# Tuning a nanobody against a Rhodococcus cupin-like protein

The target is a ChrR Cupin-like domain-containing protein from Rhodococcus jostii. The nanobody's site spans several strands and neighboring loops, where charged side chains lie beside small hydrophobic patches. Every structure and binding outcome here comes from computation rather than experiment.

Target sequence: MPKPEMEFHRTQARWVQPEDAAPGVWEQQLSHDPETGDTSLLQRYDPGTRTTAGVITHEFWEEVLLLEGDLRDITLNRTFTAGMYACRPPGMRHGPYLSTLGCLMFVNTRYPTGA

Starting nanobody: QVQLQESGGGLVQAGGSLRLSCAASGNTYSIQFTGWYRQAPGKERELVASIFALGLIYYADSVKGRFTISRDNAKNTVYLQMNSLKPEDTAVYYCAAVVPDEDNTDEDDPKLKIYWGQGTQVTVSS

The two are predicted to dock like this:
Amino acid sequence: MPKPEMEFHRTQARWVQPEDAAPGVWEQQLSHDPETGDTSLLQRYDPGTRTTAGVITHEFWEEVLLLEGDLRDITLNRTFTAGMYACRPPGMRHGPYLSTLGCLMFVNTRYPTGA
Amino acid sequence: QVQLQESGGGLVQAGGSLRLSCAASGNTYSIQFTGWYRQAPGKERELVASIFALGLIYYADSVKGRFTISRDNAKNTVYLQMNSLKPEDTAVYYCAAVVPDEDNTDEDDPKLKIYWGQGTQVTVSS
Repeated sequence: MPKPEMEFHRTQARWVQPEDAAPGVWEQQLSHDPETGDTSLLQRYDPGTRTTAGVITHEFWEEVLLLEGDLRDITLNRTFTAGMYACRPPGMRHGPYLSTLGCLMFVNTRYPTGA
Repeated sequence: QVQLQESGGGLVQAGGSLRLSCAASGNTYSIQFTGWYRQAPGKERELVASIFALGLIYYADSVKGRFTISRDNAKNTVYLQMNSLKPEDTAVYYCAAVVPDEDNTDEDDPKLKIYWGQGTQVTVSS
């Protein structure tokens, strides 16, 4: 079953803290495909949030558009700002991150079809 | 260049209210972030509340439910409504605005520049 058919609507103000994320990381699910696990969400870092130590990898494709704020990749020693985009294939090493001002991101995750 | 002018501080009894204003002038269309910070004597300056250009808002835990940040774009002014004030809120309050650094040439490592107001004293008596 694919993601639901959804026209423009206000996003909900329900932010959830993922269990395995650093303090100050919040997510709001926008859409979800229950068969594949594919998800679109908003991700928010509170000011001063640092992800857990260590480089991050995922089993899914991850696309990120940075909507507001700053995001410093500590390994690369580079700061990303609003308007910047990342496309990460499964297994891509990235981060960890620090957000000094806080940030808001649109995130889409998609699992490779193993079908 | 951005210039910031705070106003609205003063002396107030515990439980009272104040409204701070941060009027911005100069190159205000570039502002991506406006924040209210405070510094009590002997303490480090801390972020109290902030608002991004697209409307993302943050409050420190110590002020949630009591303080409200808002923005009037026509006046280039950001407000901090402070209700239910406590003696622990006594501090100099500073407005800060963040813009892209115009001298930066590395599009893959953009730089940000911060501008500060002069500060306004808030004193909450018990």

Numbering is sequential along each chain, not by an antibody scheme. Target residues are always marked as such; all others belong to the nanobody. Initially, CDR2 sits around target E68 and reaches target R44 and P47, all three CDRs meet at target L101, and CDR3 runs along target R78 to T81.

## CDR2 and the surroundings of target L101

The first variant is F33N+L56F+D108P+L112M. Beforehand, F33 in CDR1 rests on target L101 and L56 in CDR2 on target R44, while in CDR3, D108 grazes the surface and L112 meets target T81. The result is expected to be a weaker binder. The nanobody shifts, N33 hydrogen-bonds to the backbone of target L101 and G102, and M112 finds no steady partner. The new bonds may not repay the packing lost at F52 and in CDR3.

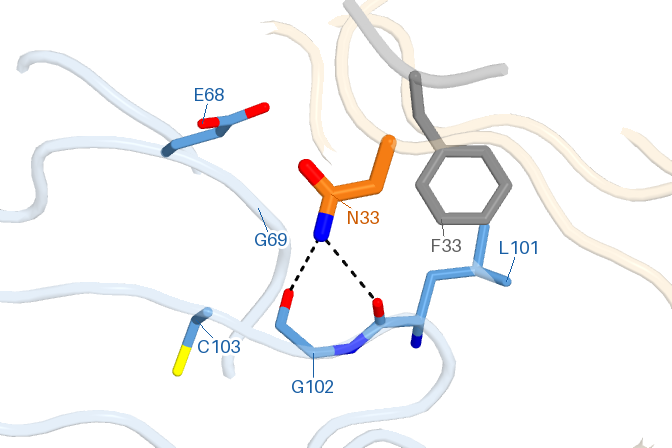
F33N near target E68, L101 and G102, with the old side chain gray, the new one orange and target residues blue. Dashes in these pictures mark polar contacts in a single prediction; only those that persist from model to model count as bonds in the text.

A53Y+L112A changes A53, whose backbone hydrogen-bonds to target E68, and shortens the leucine against target T81. A weaker binder is expected. Y53 keeps the bond without adding contacts and A112 loses its partner, so either unproductive bulk or lost packing could be responsible.

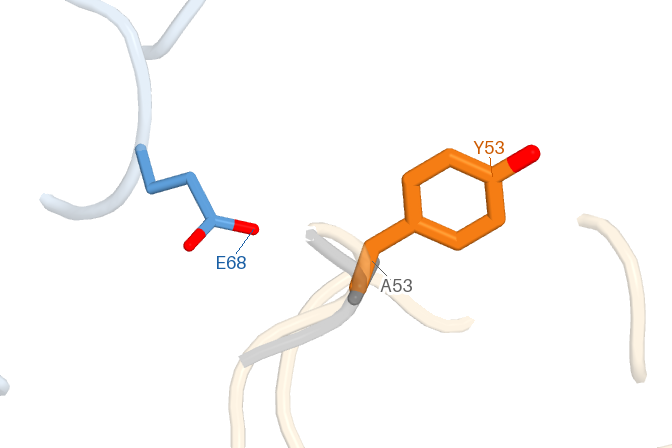
A53Y beside target E68.

In F52W+D106S, the original F52 lies against target E68, G69, L101 and G102, and D106 forms a salt bridge with target R78. This variant is expected to bind more weakly. W52 additionally reaches target C103, but that may not offset losing the salt bridge and the contact of P110 with target T81.

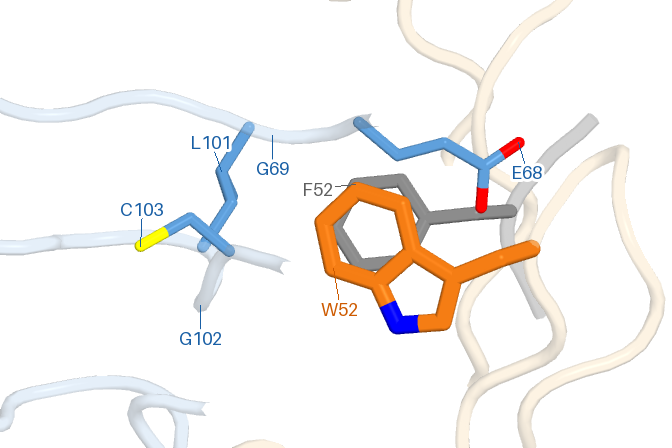
F52W among target E68, G69, L101, G102 and C103.

D106N+L112I neutralizes the same aspartate and reshapes the leucine on target T81. Again, the expectation is a weaker binder. N106 has no steady contact and I112 only brushes the target. Losing the charge pair is a plausible cause, though no variant isolates it.

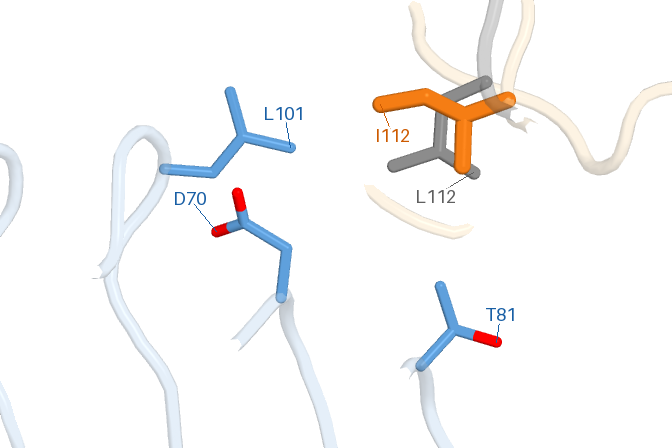
L112I near target D70, T81 and L101.

F52Y+Y58S+D106S+D108E alters the ring beside target G69, the tyrosine on target D46 and P47, and two aspartates near target R78. It is expected to be a much weaker binder. The nanobody cannot be placed reliably, so contacts offer no explanation.

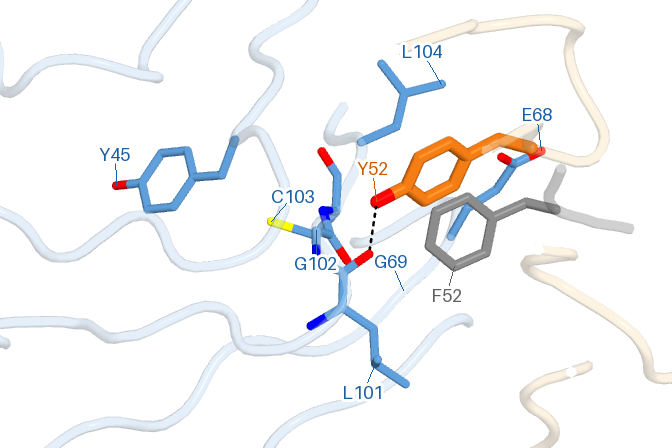
F52Y with target E68, G69, L101 and G102.

L54V shortens a CDR2 residue that leans on target E68 and bonds to it through the backbone. The valine version is expected to be a weaker binder. Both interactions survive, leaving the cause unclear, although branching next to the backbone may suit this loop poorly.

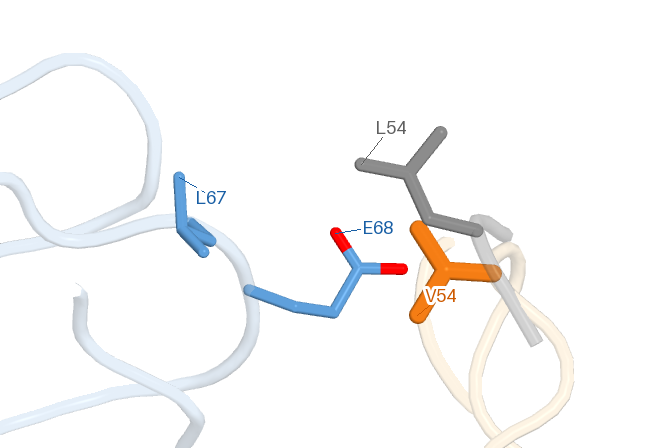
L54V beside target L67 and E68.

L56F+L112G enlarges the side chain on target R44 and removes the one on target T81. A much weaker binder is expected, and no dependable model of the complex emerges. Glycine might loosen CDR3, but the effects cannot be separated. The starting nanobody remains the best design so far.

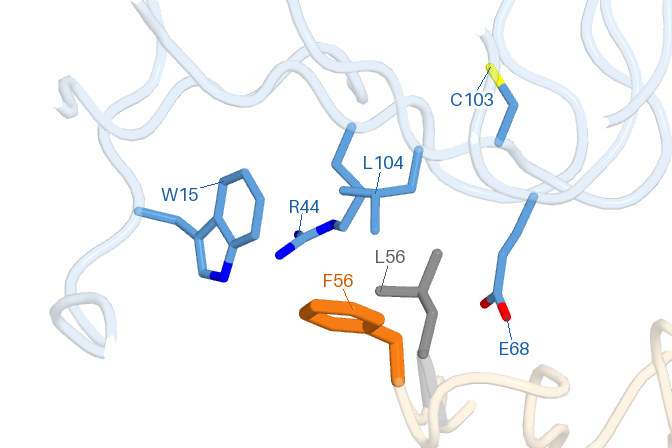
L56F with target R44, E68, C103 and L104.

## The CDR3 strand contact and the hydrophobic side chains

Y29F+P110A pairs a CDR1 position lacking steady contacts with the CDR3 proline against target T81 and M84. This variant is expected to be a stronger binder, and both substitutions carry forward. F29 stays unengaged. A110 keeps touching target T81, which L112 now releases, and forms a backbone-to-backbone hydrogen bond with target T79. Unlike proline, alanine has a backbone NH to offer a strand, which may explain the gain, though Y29F could contribute.

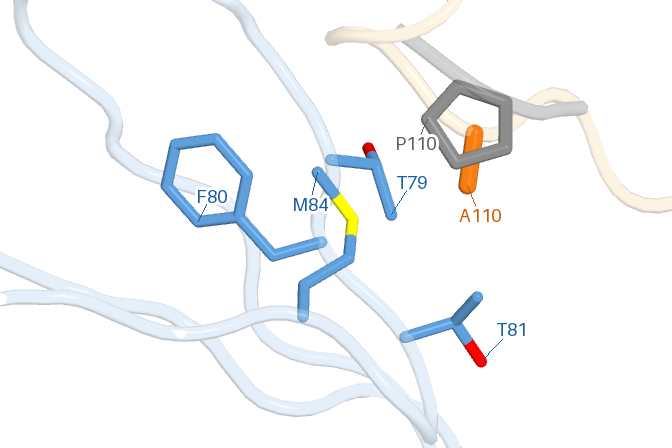
P110A alongside target T79, F80, T81 and M84.

L56I changes a leucine that now both touches target R44 and bonds through its backbone to target E68. Compared with the best design so far, it is expected to be a weaker binder. I56 exchanges both interactions for contact with target L104, suggesting that shape matters here beyond hydrophobicity.

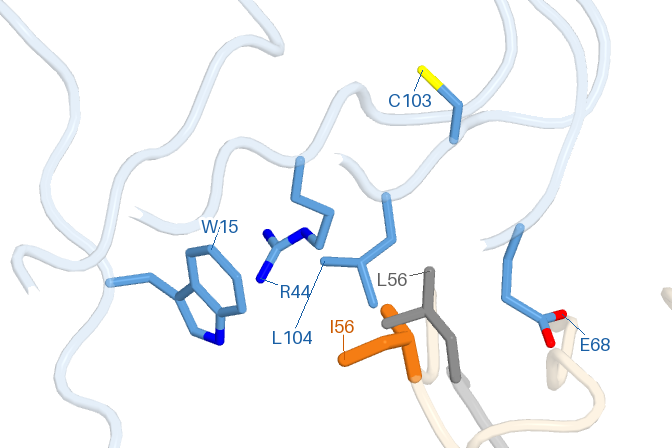
L56I among target R44, E68, C103 and L104.

V98L lengthens the CDR3 side chain resting on target L101. The expected result is a much weaker binder. The contact persists and so does not explain the drop; perhaps the space is too tight for leucine.

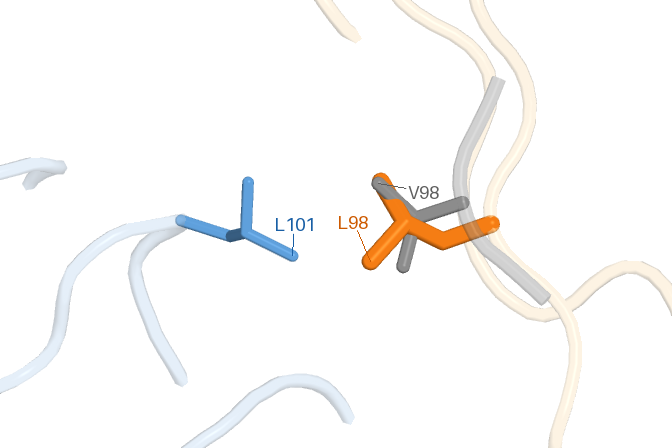
V98L beside target L101.

## The CDR2 turn at target E68

A53P replaces the alanine whose backbone bonds to target E68. The proline variant is expected to be a stronger binder and becomes the best design so far. P53 gives up that bond and only skims the glutamate. Its ring restricts the backbone, which may hold the turn in a shape that suits its neighbors' interactions.

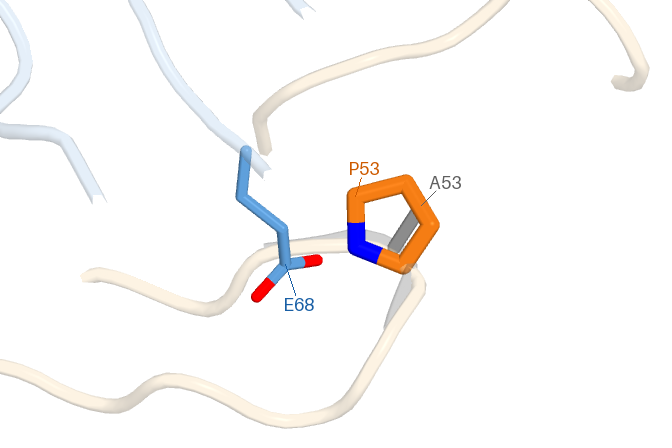
A53P beside target E68.

P53I then swaps this lightly touching proline for isoleucine. It is expected to give a weaker binder. The backbone bond to target E68 returns, while Q32 in CDR1 loses a hydrogen bond to target T81. Loop shape seems to count for more than the bond at position 53.

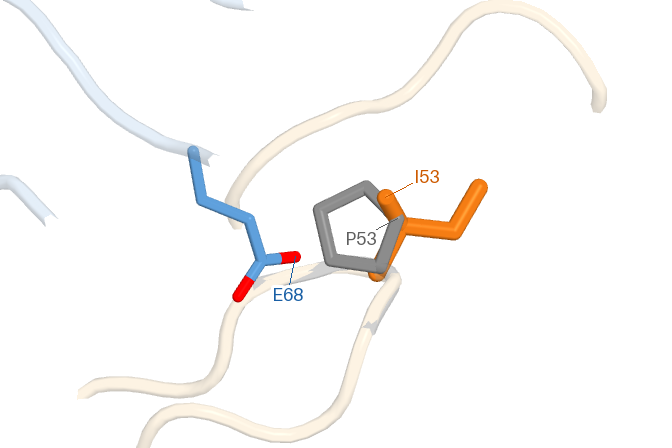
P53I beside target E68.

## The aromatic contacts and the acidic stretch of CDR3

F33L+D108F removes the ring on target L101 and puts one where aspartate brushes target R78 and M84. A weaker binder is expected. Both new residues keep similar contacts, but F52 leaves target L101 and L56 loses its bond to target E68, hinting at an indirect disturbance of CDR2.

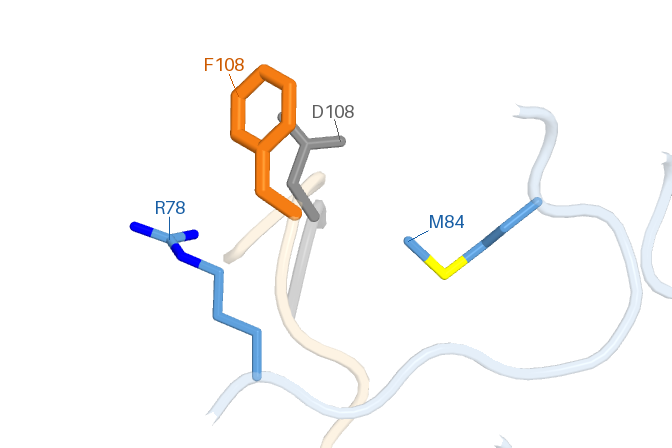
D108F near target R78 and M84.

F33G+D106N+D108Y+D109E strips the side chain facing target L101 and changes three aspartates near target R78. Of these, D106 and D108 now touch only lightly, while D109 lies against the arginine and bonds to the backbone of target T79. The combination is expected to be a weaker binder. G33 and N106 lack steady contacts, Y108 stays peripheral, E109 loses the bond, and F52 leaves target L101 and G102. Extra packing by L56 apparently cannot compensate.

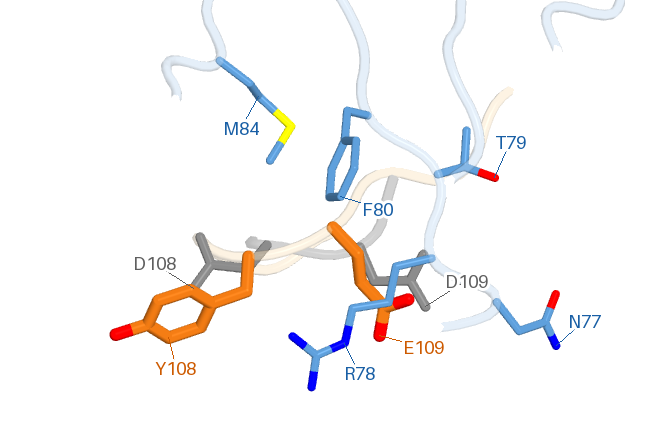
D109E and D108Y near target R78, T79, F80 and M84.

F52L+P53I+L54I+D108E rebuilds three CDR2 residues around target E68 and lengthens the aspartate grazing target R78. This too is expected to bind more weakly. E108 gains a salt bridge to target R78 and both isoleucines bond to target E68, but L52 retains only that glutamate as a partner. Losing the aromatic ring and the proline probably outweighs the gains.

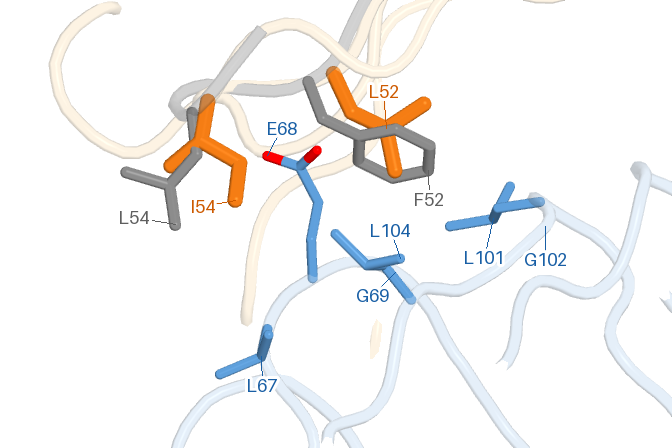
F52L and L54I near target E68, G69, L101 and G102.

Y58F+P100E+D108G+D109N changes the tyrosine on target D46 and P47, an unengaged CDR3 proline, the peripheral D108, and the aspartate bonded to target T79. It is expected to be a stronger binder, and all four substitutions are kept. F58 adds target R44 and G102, although F52 releases the latter. N109 preserves the aspartate's interactions, while E100 and G108 touch only lightly. L56 also settles against target E68, and L112 regains target T81. Broader packing may explain the gain, but no single substitution can be credited.

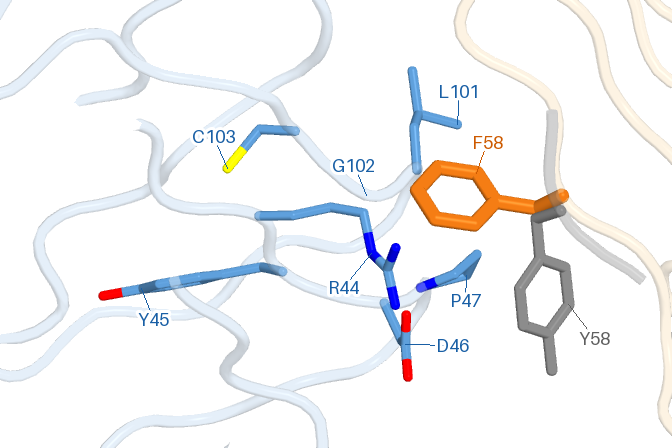
Y58F among target R44, D46, P47 and G102.

P53A+G108D+N109D+I114L restores the original residues beside target E68 and R78 and changes I114, which has no steady contact. Against the best design so far, a much weaker binder is expected. A53 regains its backbone bond, the other substituted positions show no contact change, and L112 loses target T81. Given the earlier A53P result, removing the proline probably accounts for part of the drop.

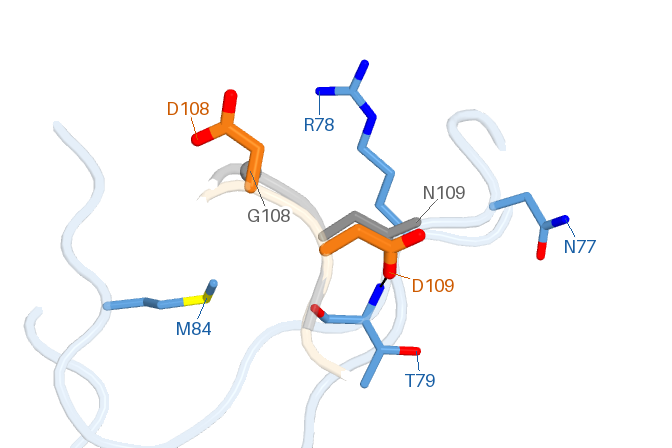
N109D and G108D near target N77, R78, T79 and M84.

## The whole interface

The best design overall carries Y29F+A53P+Y58F+P100E+D108G+D109N+P110A. It is expected to be a much stronger binder than the starting nanobody, and its interface is modelled with confidence.

Final nanobody: QVQLQESGGGLVQAGGSLRLSCAASGNTFSIQFTGWYRQAPGKERELVASIFPLGLIFYADSVKGRFTISRDNAKNTVYLQMNSLKPEDTAVYYCAAVVEDEDNTDEGNAKLKIYWGQGTQVTVSS

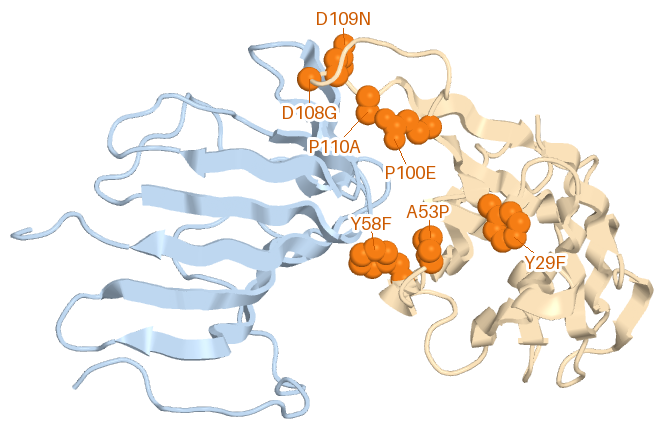
The final complex, with the target pale blue, the nanobody pale orange and side chains that differ from the start as orange spheres.

Around target L101, the predictions favor closely fitted hydrophobic groups: phenylalanines at 33 and 52 and, most clearly, valine at 98. At target E68, they favor proline at 53, with leucines at 54 and 56 supplying packing and backbone hydrogen bonds. F58 and the framework residue L47 cover target P47.

Along target R78 to T81, the favored design offers an acid at 106, a short hydrogen-bonding side chain at 109, alanine with an available backbone at 110, and leucine at 112, with Q32 bonding to target T81. These CDR3 preferences are less certain because they come from combined substitutions.

The predictions argue against leucine at 98, valine at 54, isoleucine at 56 and replacing P53, and more tentatively against losing the rings at 33 and 52 or the charge at 106. On this surface, an added hydrogen bond or salt bridge does not ensure stronger predicted binding when packing or loop shape is given up for it.